# A minibinder against muscle fatty acid-binding protein

The target, muscle fatty acid-binding protein: MALSGVFGKKYKLEKSDKFDEYMKALGVGLVTRKMGNAVSPVVELTKNDDEYTLSSSSTFKNVVLKFKPGVEFDQETPDGRKVKATITVDGNTLHEVQKDPSSGKETVIDRTFTDDEVKMVMSVDNITATRIYKIQA

The starting binder, 90 residues long: GERAEIIEILLKMLRRVLKKFGGNFDEMKKIVERMLEEYGDDDELRELLEFILFILSVDPNDEEKIEELKKVAEEVIEELEERLEEEENQ

Modelled complex:
Amino acid sequence: MALSGVFGKKYKLEKSDKFDEYMKALGVGLVTRKMGNAVSPVVELTKNDDEYTLSSSSTFKNVVLKFKPGVEFDQETPDGRKVKATITVDGNTLHEVQKDPSSGKETVIDRTFTDDEVKMVMSVDNITATRIYKIQA
Amino acid sequence: GERAEIIEILLKMLRRVLKKFGGNFDEMKKIVERMLEEYGDDDELRELLEFILFILSVDPNDEEKIEELKKVAEEVIEELEERLEEEENQ
């Protein structure tokens, strides 16, 4: 399935596994982790020309990433880390690598889009977390 | 120790604001701001103090945000209480 079929669709978080452990491995503070655990964000992917926009909206924080595939950009993560991120596109999967210059840690985030679902797989150290978003009616 | 005593104070503050969102907490706000000046170099204490200030700033009519903040605060309280219990039982 091509990504063009999912542009503009909104997906709401339904399931989360090991996300607290993932955030702990990144050094995310207690309050921020519990805020992240409590919300069910809505995500959306759009494209204008060669630039993608990936957004995540929740009660406490809205995040908007604008990127061109393969072009590194600066990002402040929702938890306050300043990282260098590169996102590539492989079929219906966005592959993100985040490099944190201050800690030396590297995270990988894969987001696989279908008509009904976004599967987000996040890896740091030997921790893998999964978050499943379902299409919003 | 002193740090544990500070955390116990913060837990009491969290429980008080959870009982009555939108109440008058002017004196608590002043205490929290003073504590931020004294303990703000401790990343976790700073985060907890800032969380209390955030709760105090929420529009009492914003029911969705209040509902989620209650869940967050209860989970924060639970983890801190477990931590304090483990220190007593070591």

The site comprises a target helix bearing nonpolar L30, V31 and M35 beside basic R33 and K34, and a nearby loop bearing T59 and F60. The binder meets it with helices 3 and 4. All structures and binding effects here are computed predictions, not laboratory measurements. Each variant is made from the best design so far, called the template, and compared with it.

## Helix 2 and the face over the target helix

The M35→L variant's predicted grip is about the same as the template's. This M35 is the binder's own, on helix 2, and neither it nor the leucine makes lasting contact with the target. The edit is not kept.

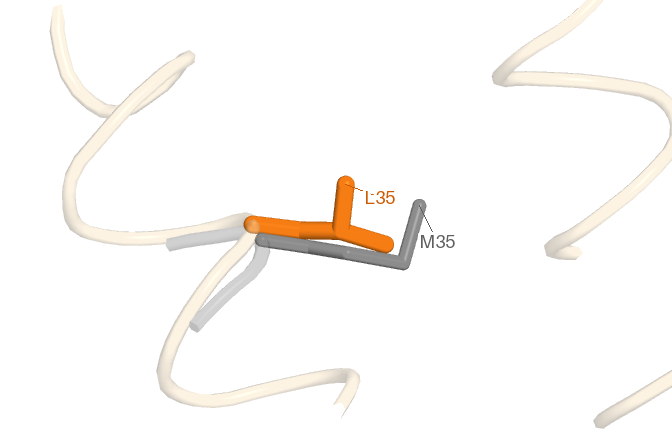
Binder edit M35→L, old side chain gray and new orange; target residues, blue in close-ups, are too distant to appear here. These views use one predicted model apiece and draw its polar contacts as dashes; the description keeps to bonds found in a majority of the models.

With V76→M, the binder is predicted to bind far more weakly. On helix 4, both side chains lie against target L30, V31 and K34, but binder F51 and F54 now lose target M35. The longer methionine may wedge the surfaces apart, and valine stays.

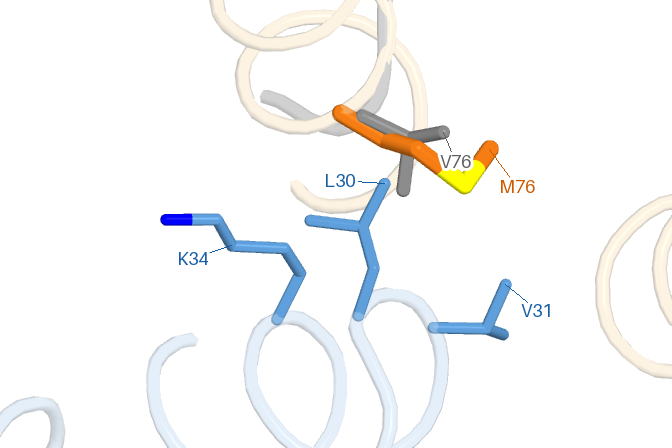
V76→M beside target L30, V31 and K34.

## The two ends of the target helix

Consider E47→Y with E75→Y: the pair is predicted to hurt binding severely. Binder E47, on helix 3, rests against target G29 and V31 and hydrogen-bonds to the T32 side chain and the backbone of L30, V31 and T32. A carboxylate suits this spot, since the first turn of a helix exposes unpaired backbone NH groups. The variant docks differently, with Y47 against target M35, F60 and K61, and position 75 on helix 4 moving from target K34 to N37 and A38. Neither edit is retained.

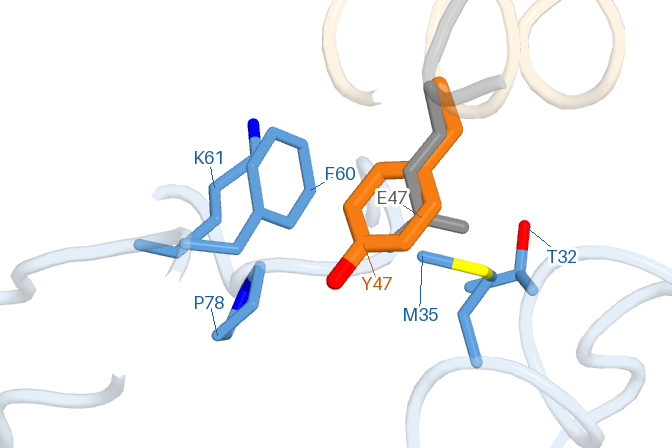
E47→Y, with the old binder superposed on the new pose, near target T32, M35, F60, K61 and P78.

The variant combining E47→D and L69→Q shows a large loss in computed affinity. No reliable bound arrangement emerges, and the pair is dropped. Aspartate may be too short to reach the target backbone, while glutamine puts a polar group where binder L69, on helix 4, touches target F60. Either could be responsible.

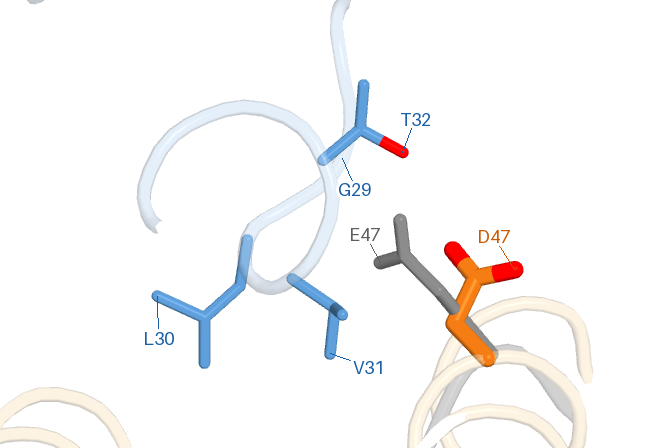
E47→D beside target G29, L30, V31 and T32.

## Along helix 4

Against the template, L69→I with E79→Y loses on predicted affinity and is set aside. Isoleucine still meets target F60, and tyrosine still meets target L30, but the glutamate's salt bridges to target R33 and K34 disappear. Binder F54, K65 and V76 also lose target M35, F60 and L30, respectively. Lost charge pairing is a plausible cause, though the edits are not separated.

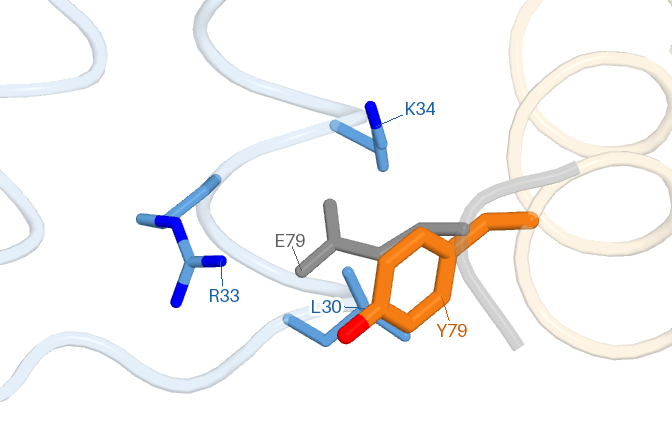
E79→Y beside target L30, R33 and K34.

The E75→A variant's modelled grip is tighter than before. Both glutamate and alanine lie against target K34, so the contacts do not explain the gain. The glutamate forms no salt bridge there, and alanine may simply favor the helix more. This variant becomes the template.

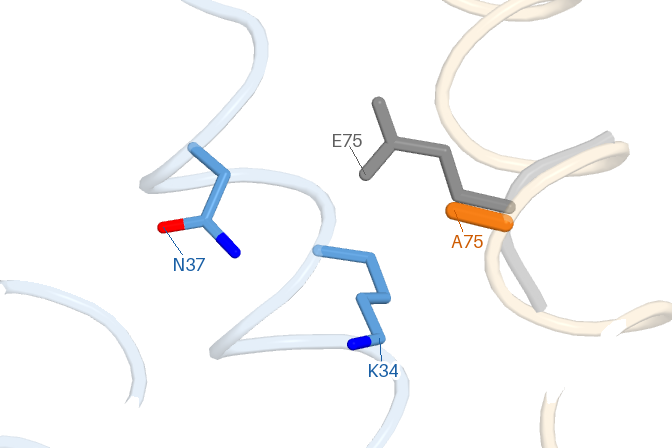
E75→A beside target K34 and N37.

With E68→S, the binder is expected to bind about as strongly as the template. Serine still touches target F60 but gives up the glutamate's hydrogen bond and packing with target T59, which binder K65 also leaves. Those loop contacts appear dispensable. The template is unchanged.

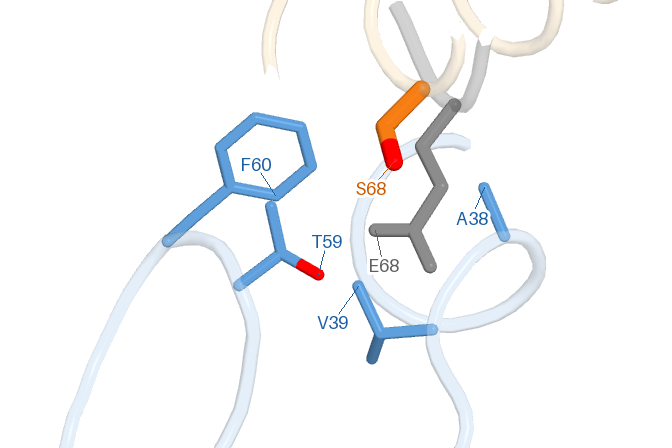
E68→S beside target A38, V39, T59 and F60.

Take L69→Q with L80→F: together they greatly harm predicted binding. Position 69 shifts from target F60 to M35, while position 80 stays on target L30. Binder E68 trades target F60 for V39, and binder K65 and V76 lose target T59 and L30, respectively. A polar amide among nonpolar neighbors, a bulkier ring, or both may unsettle the fit. Both leucines stay.

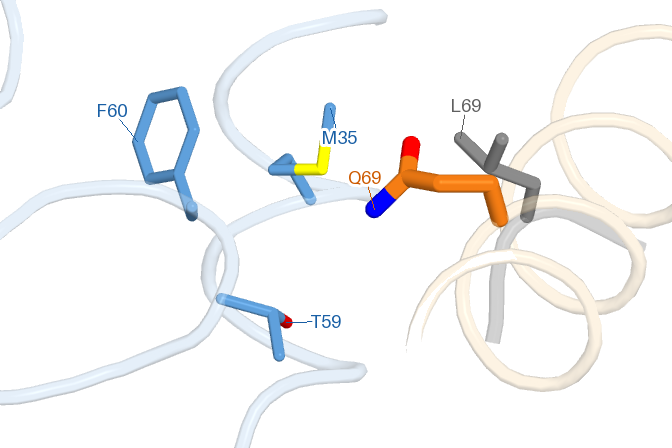
L69→Q beside target M35, T59 and F60.

## The contact face of helix 3

Variant E47→I brings a large loss in predicted affinity and is discarded. Its placement on the target is uncertain. Isoleucine cannot accept the glutamate's hydrogen bonds from the start of the target helix, which suggests that nonpolar packing is no substitute for them.

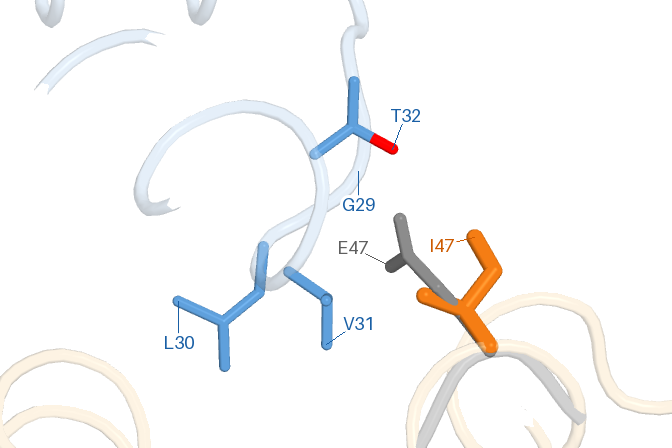
E47→I, superposed on the earlier design's pose, beside target G29, L30, V31 and T32.

Compared with the template, E47→R loses heavily on computed affinity, again without a dependable docking geometry. Arginine brings positive charge and hydrogen-bond donors to backbone groups that are donors themselves. Glutamate stays, and all the replacements tried are consistent with a need for both its charge and its reach.

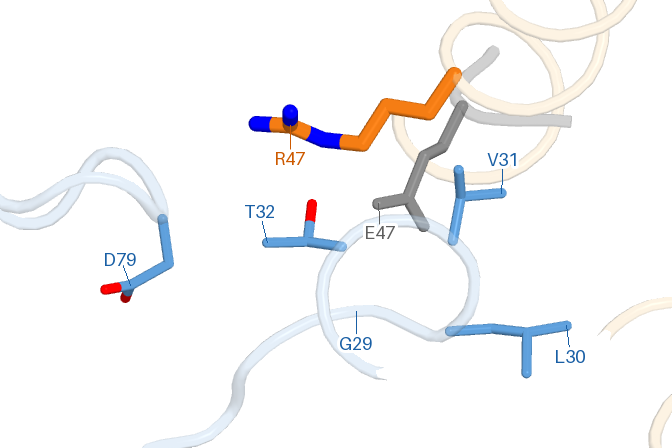
E47→R beside target G29, L30, V31, T32 and D79.

With F51→A and L69→A together, the predicted grip is far looser, and no well-defined complex results. In the template, binder F51 covers target V31 and M35, and L69 meets target F60. Two methyl groups probably leave this nonpolar layer underfilled, so the larger residues remain.

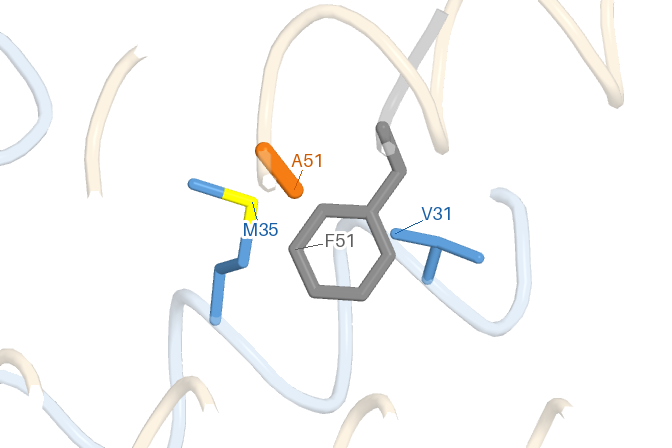
F51→A beside target V31 and M35.

## The rim and the central patch

A binder carrying K65→M and E79→K is predicted to bind more weakly, and in a different orientation. On helix 4, position 65 moves from target T59 to L30. Position 79 leaves target L30, R33 and K34 to lie along T59 through N62, hydrogen-bonding to the backbone of S58 and T59. Repulsion between the new lysine and the target's basic pair may drive the move. Neither edit is kept.

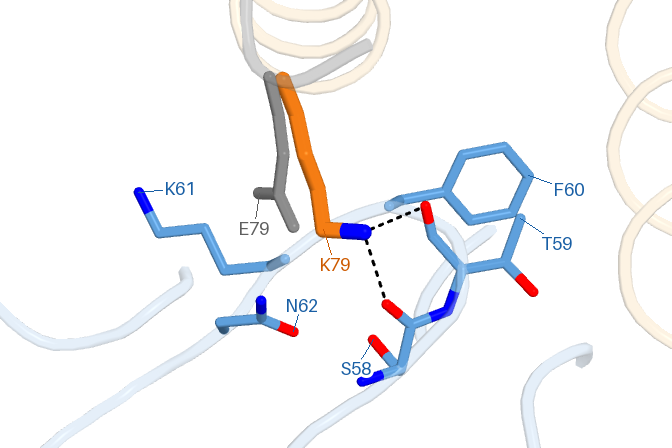
E79→K, with the old binder superposed on the new pose, beside target S58, T59, F60, K61 and N62.

Consider L48→V, which makes little difference to predicted binding. On helix 3, leucine rests on target V31, whereas the shorter valine only grazes L30 and V31. Binder V76 also loses target L30. These contacts seem to contribute little, and the template stands.

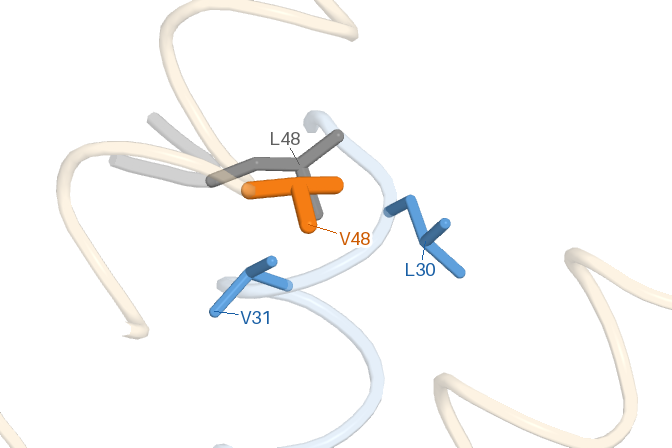
L48→V beside target L30 and V31.

The variant pairing F54→M with V72→Y shows a large drop in modelled affinity and cannot be placed reliably. In the template, F54 on helix 3 and V72 on helix 4 both touch target M35 and F60, and V72 also meets target K34. Tyrosine may crowd this central position, or the lost phenyl ring may matter. The pair is rejected.

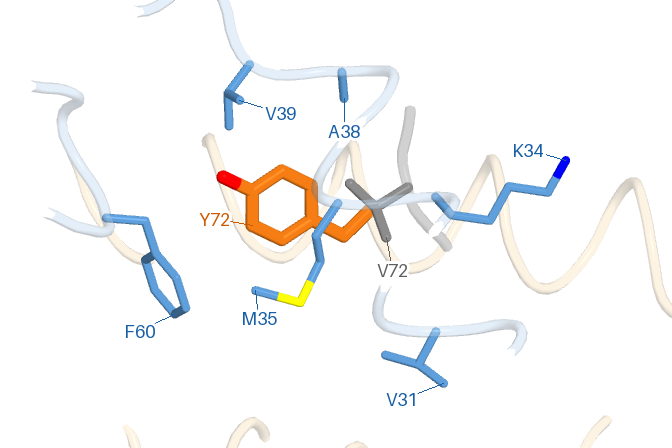
V72→Y among target V31, K34, M35, A38, V39 and F60.

Against the template, R83→K roughly ties on predicted affinity and is not adopted. Near the end of helix 4, arginine only brushes target L30, and lysine makes no persistent contact. Swapping like charges at the rim apparently changes little.

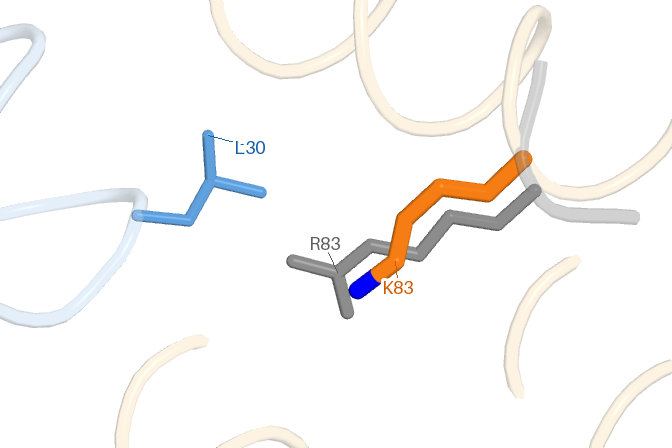
R83→K near target L30.

## The target loop and its nonpolar neighbors

With K65→M and E68→F, the predicted grip is tighter than before. Position 65 gives up target T59 and has no lasting partner. Position 68 loses its hydrogen bond to T59, but the new ring keeps target F60 and reaches M35, A38 and V39. Binder E64 now hydrogen-bonds to target T59, while binder F54 and L69 lose target M35 and F60, respectively. Broader nonpolar burial plausibly outweighs these losses, although neither edit is tested alone. Both enter the template.

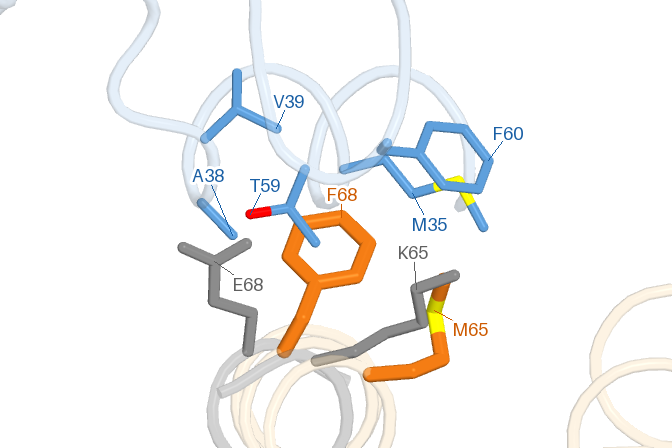
E68→F and K65→M beside target M35, A38, V39, T59 and F60.

A binder carrying F51→R and E64→P is expected to bind far more weakly, and its bound position is unresolved. Arginine puts a charge where phenylalanine covers target V31 and M35. Proline removes the side chain that bonds to target T59 and may distort helix 4. Either could account for the loss, and neither is kept.

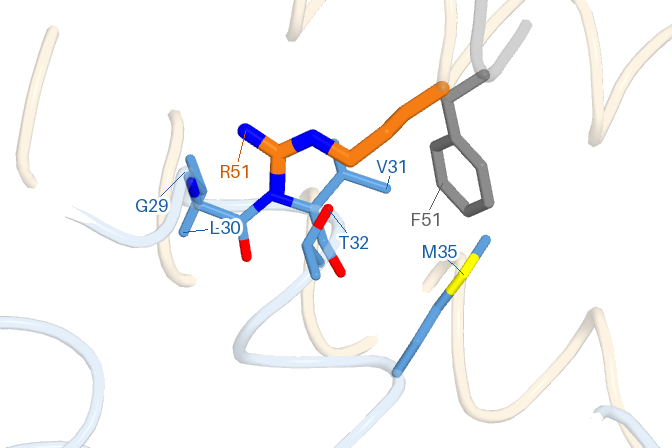
F51→R, superposed on the earlier design's pose, beside target G29, L30, V31, T32 and M35.

## The whole interface

The best design carries K65→M, E68→F and E75→A, and is predicted to bind far better than the starting binder, with a confidently modelled interface.

Its sequence: GERAEIIEILLKMLRRVLKKFGGNFDEMKKIVERMLEEYGDDDELRELLEFILFILSVDPNDEEMIEFLKKVAEAVIEELEERLEEEENQ

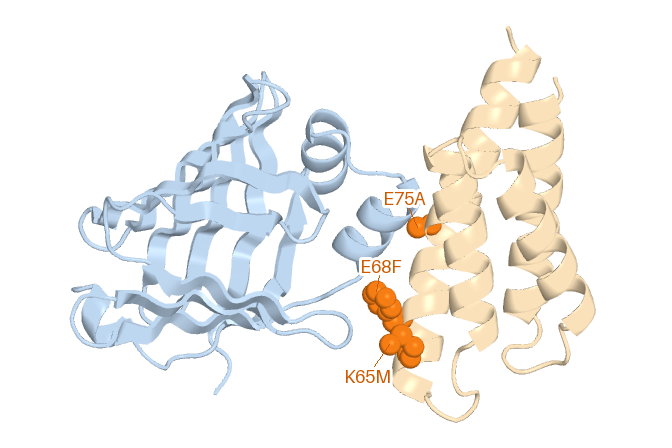
The final complex, target pale blue and binder pale orange, with side chains that differ from the start as orange spheres.

The predictions favor a glutamate at binder position 47 to cap the target helix, beside a closely fitted nonpolar face. Binder F51 covers target V31 and M35, F54 meets target F60, and F68, introduced together with M65, spans target M35, A38, V39 and F60. Compact V72, A75 and V76 lie along the target helix, L80 meets target L30, and acidic E79 pairs with target R33 and K34. Binder positions 35, 48 and 83 tolerate conservative edits.

The predictions disfavor replacing binder E47 or lengthening V76. With less certainty, because the evidence comes from paired edits, they also disfavor bulk at 72, small or polar side chains at 51 and 69, and loss of the negative charge at 79.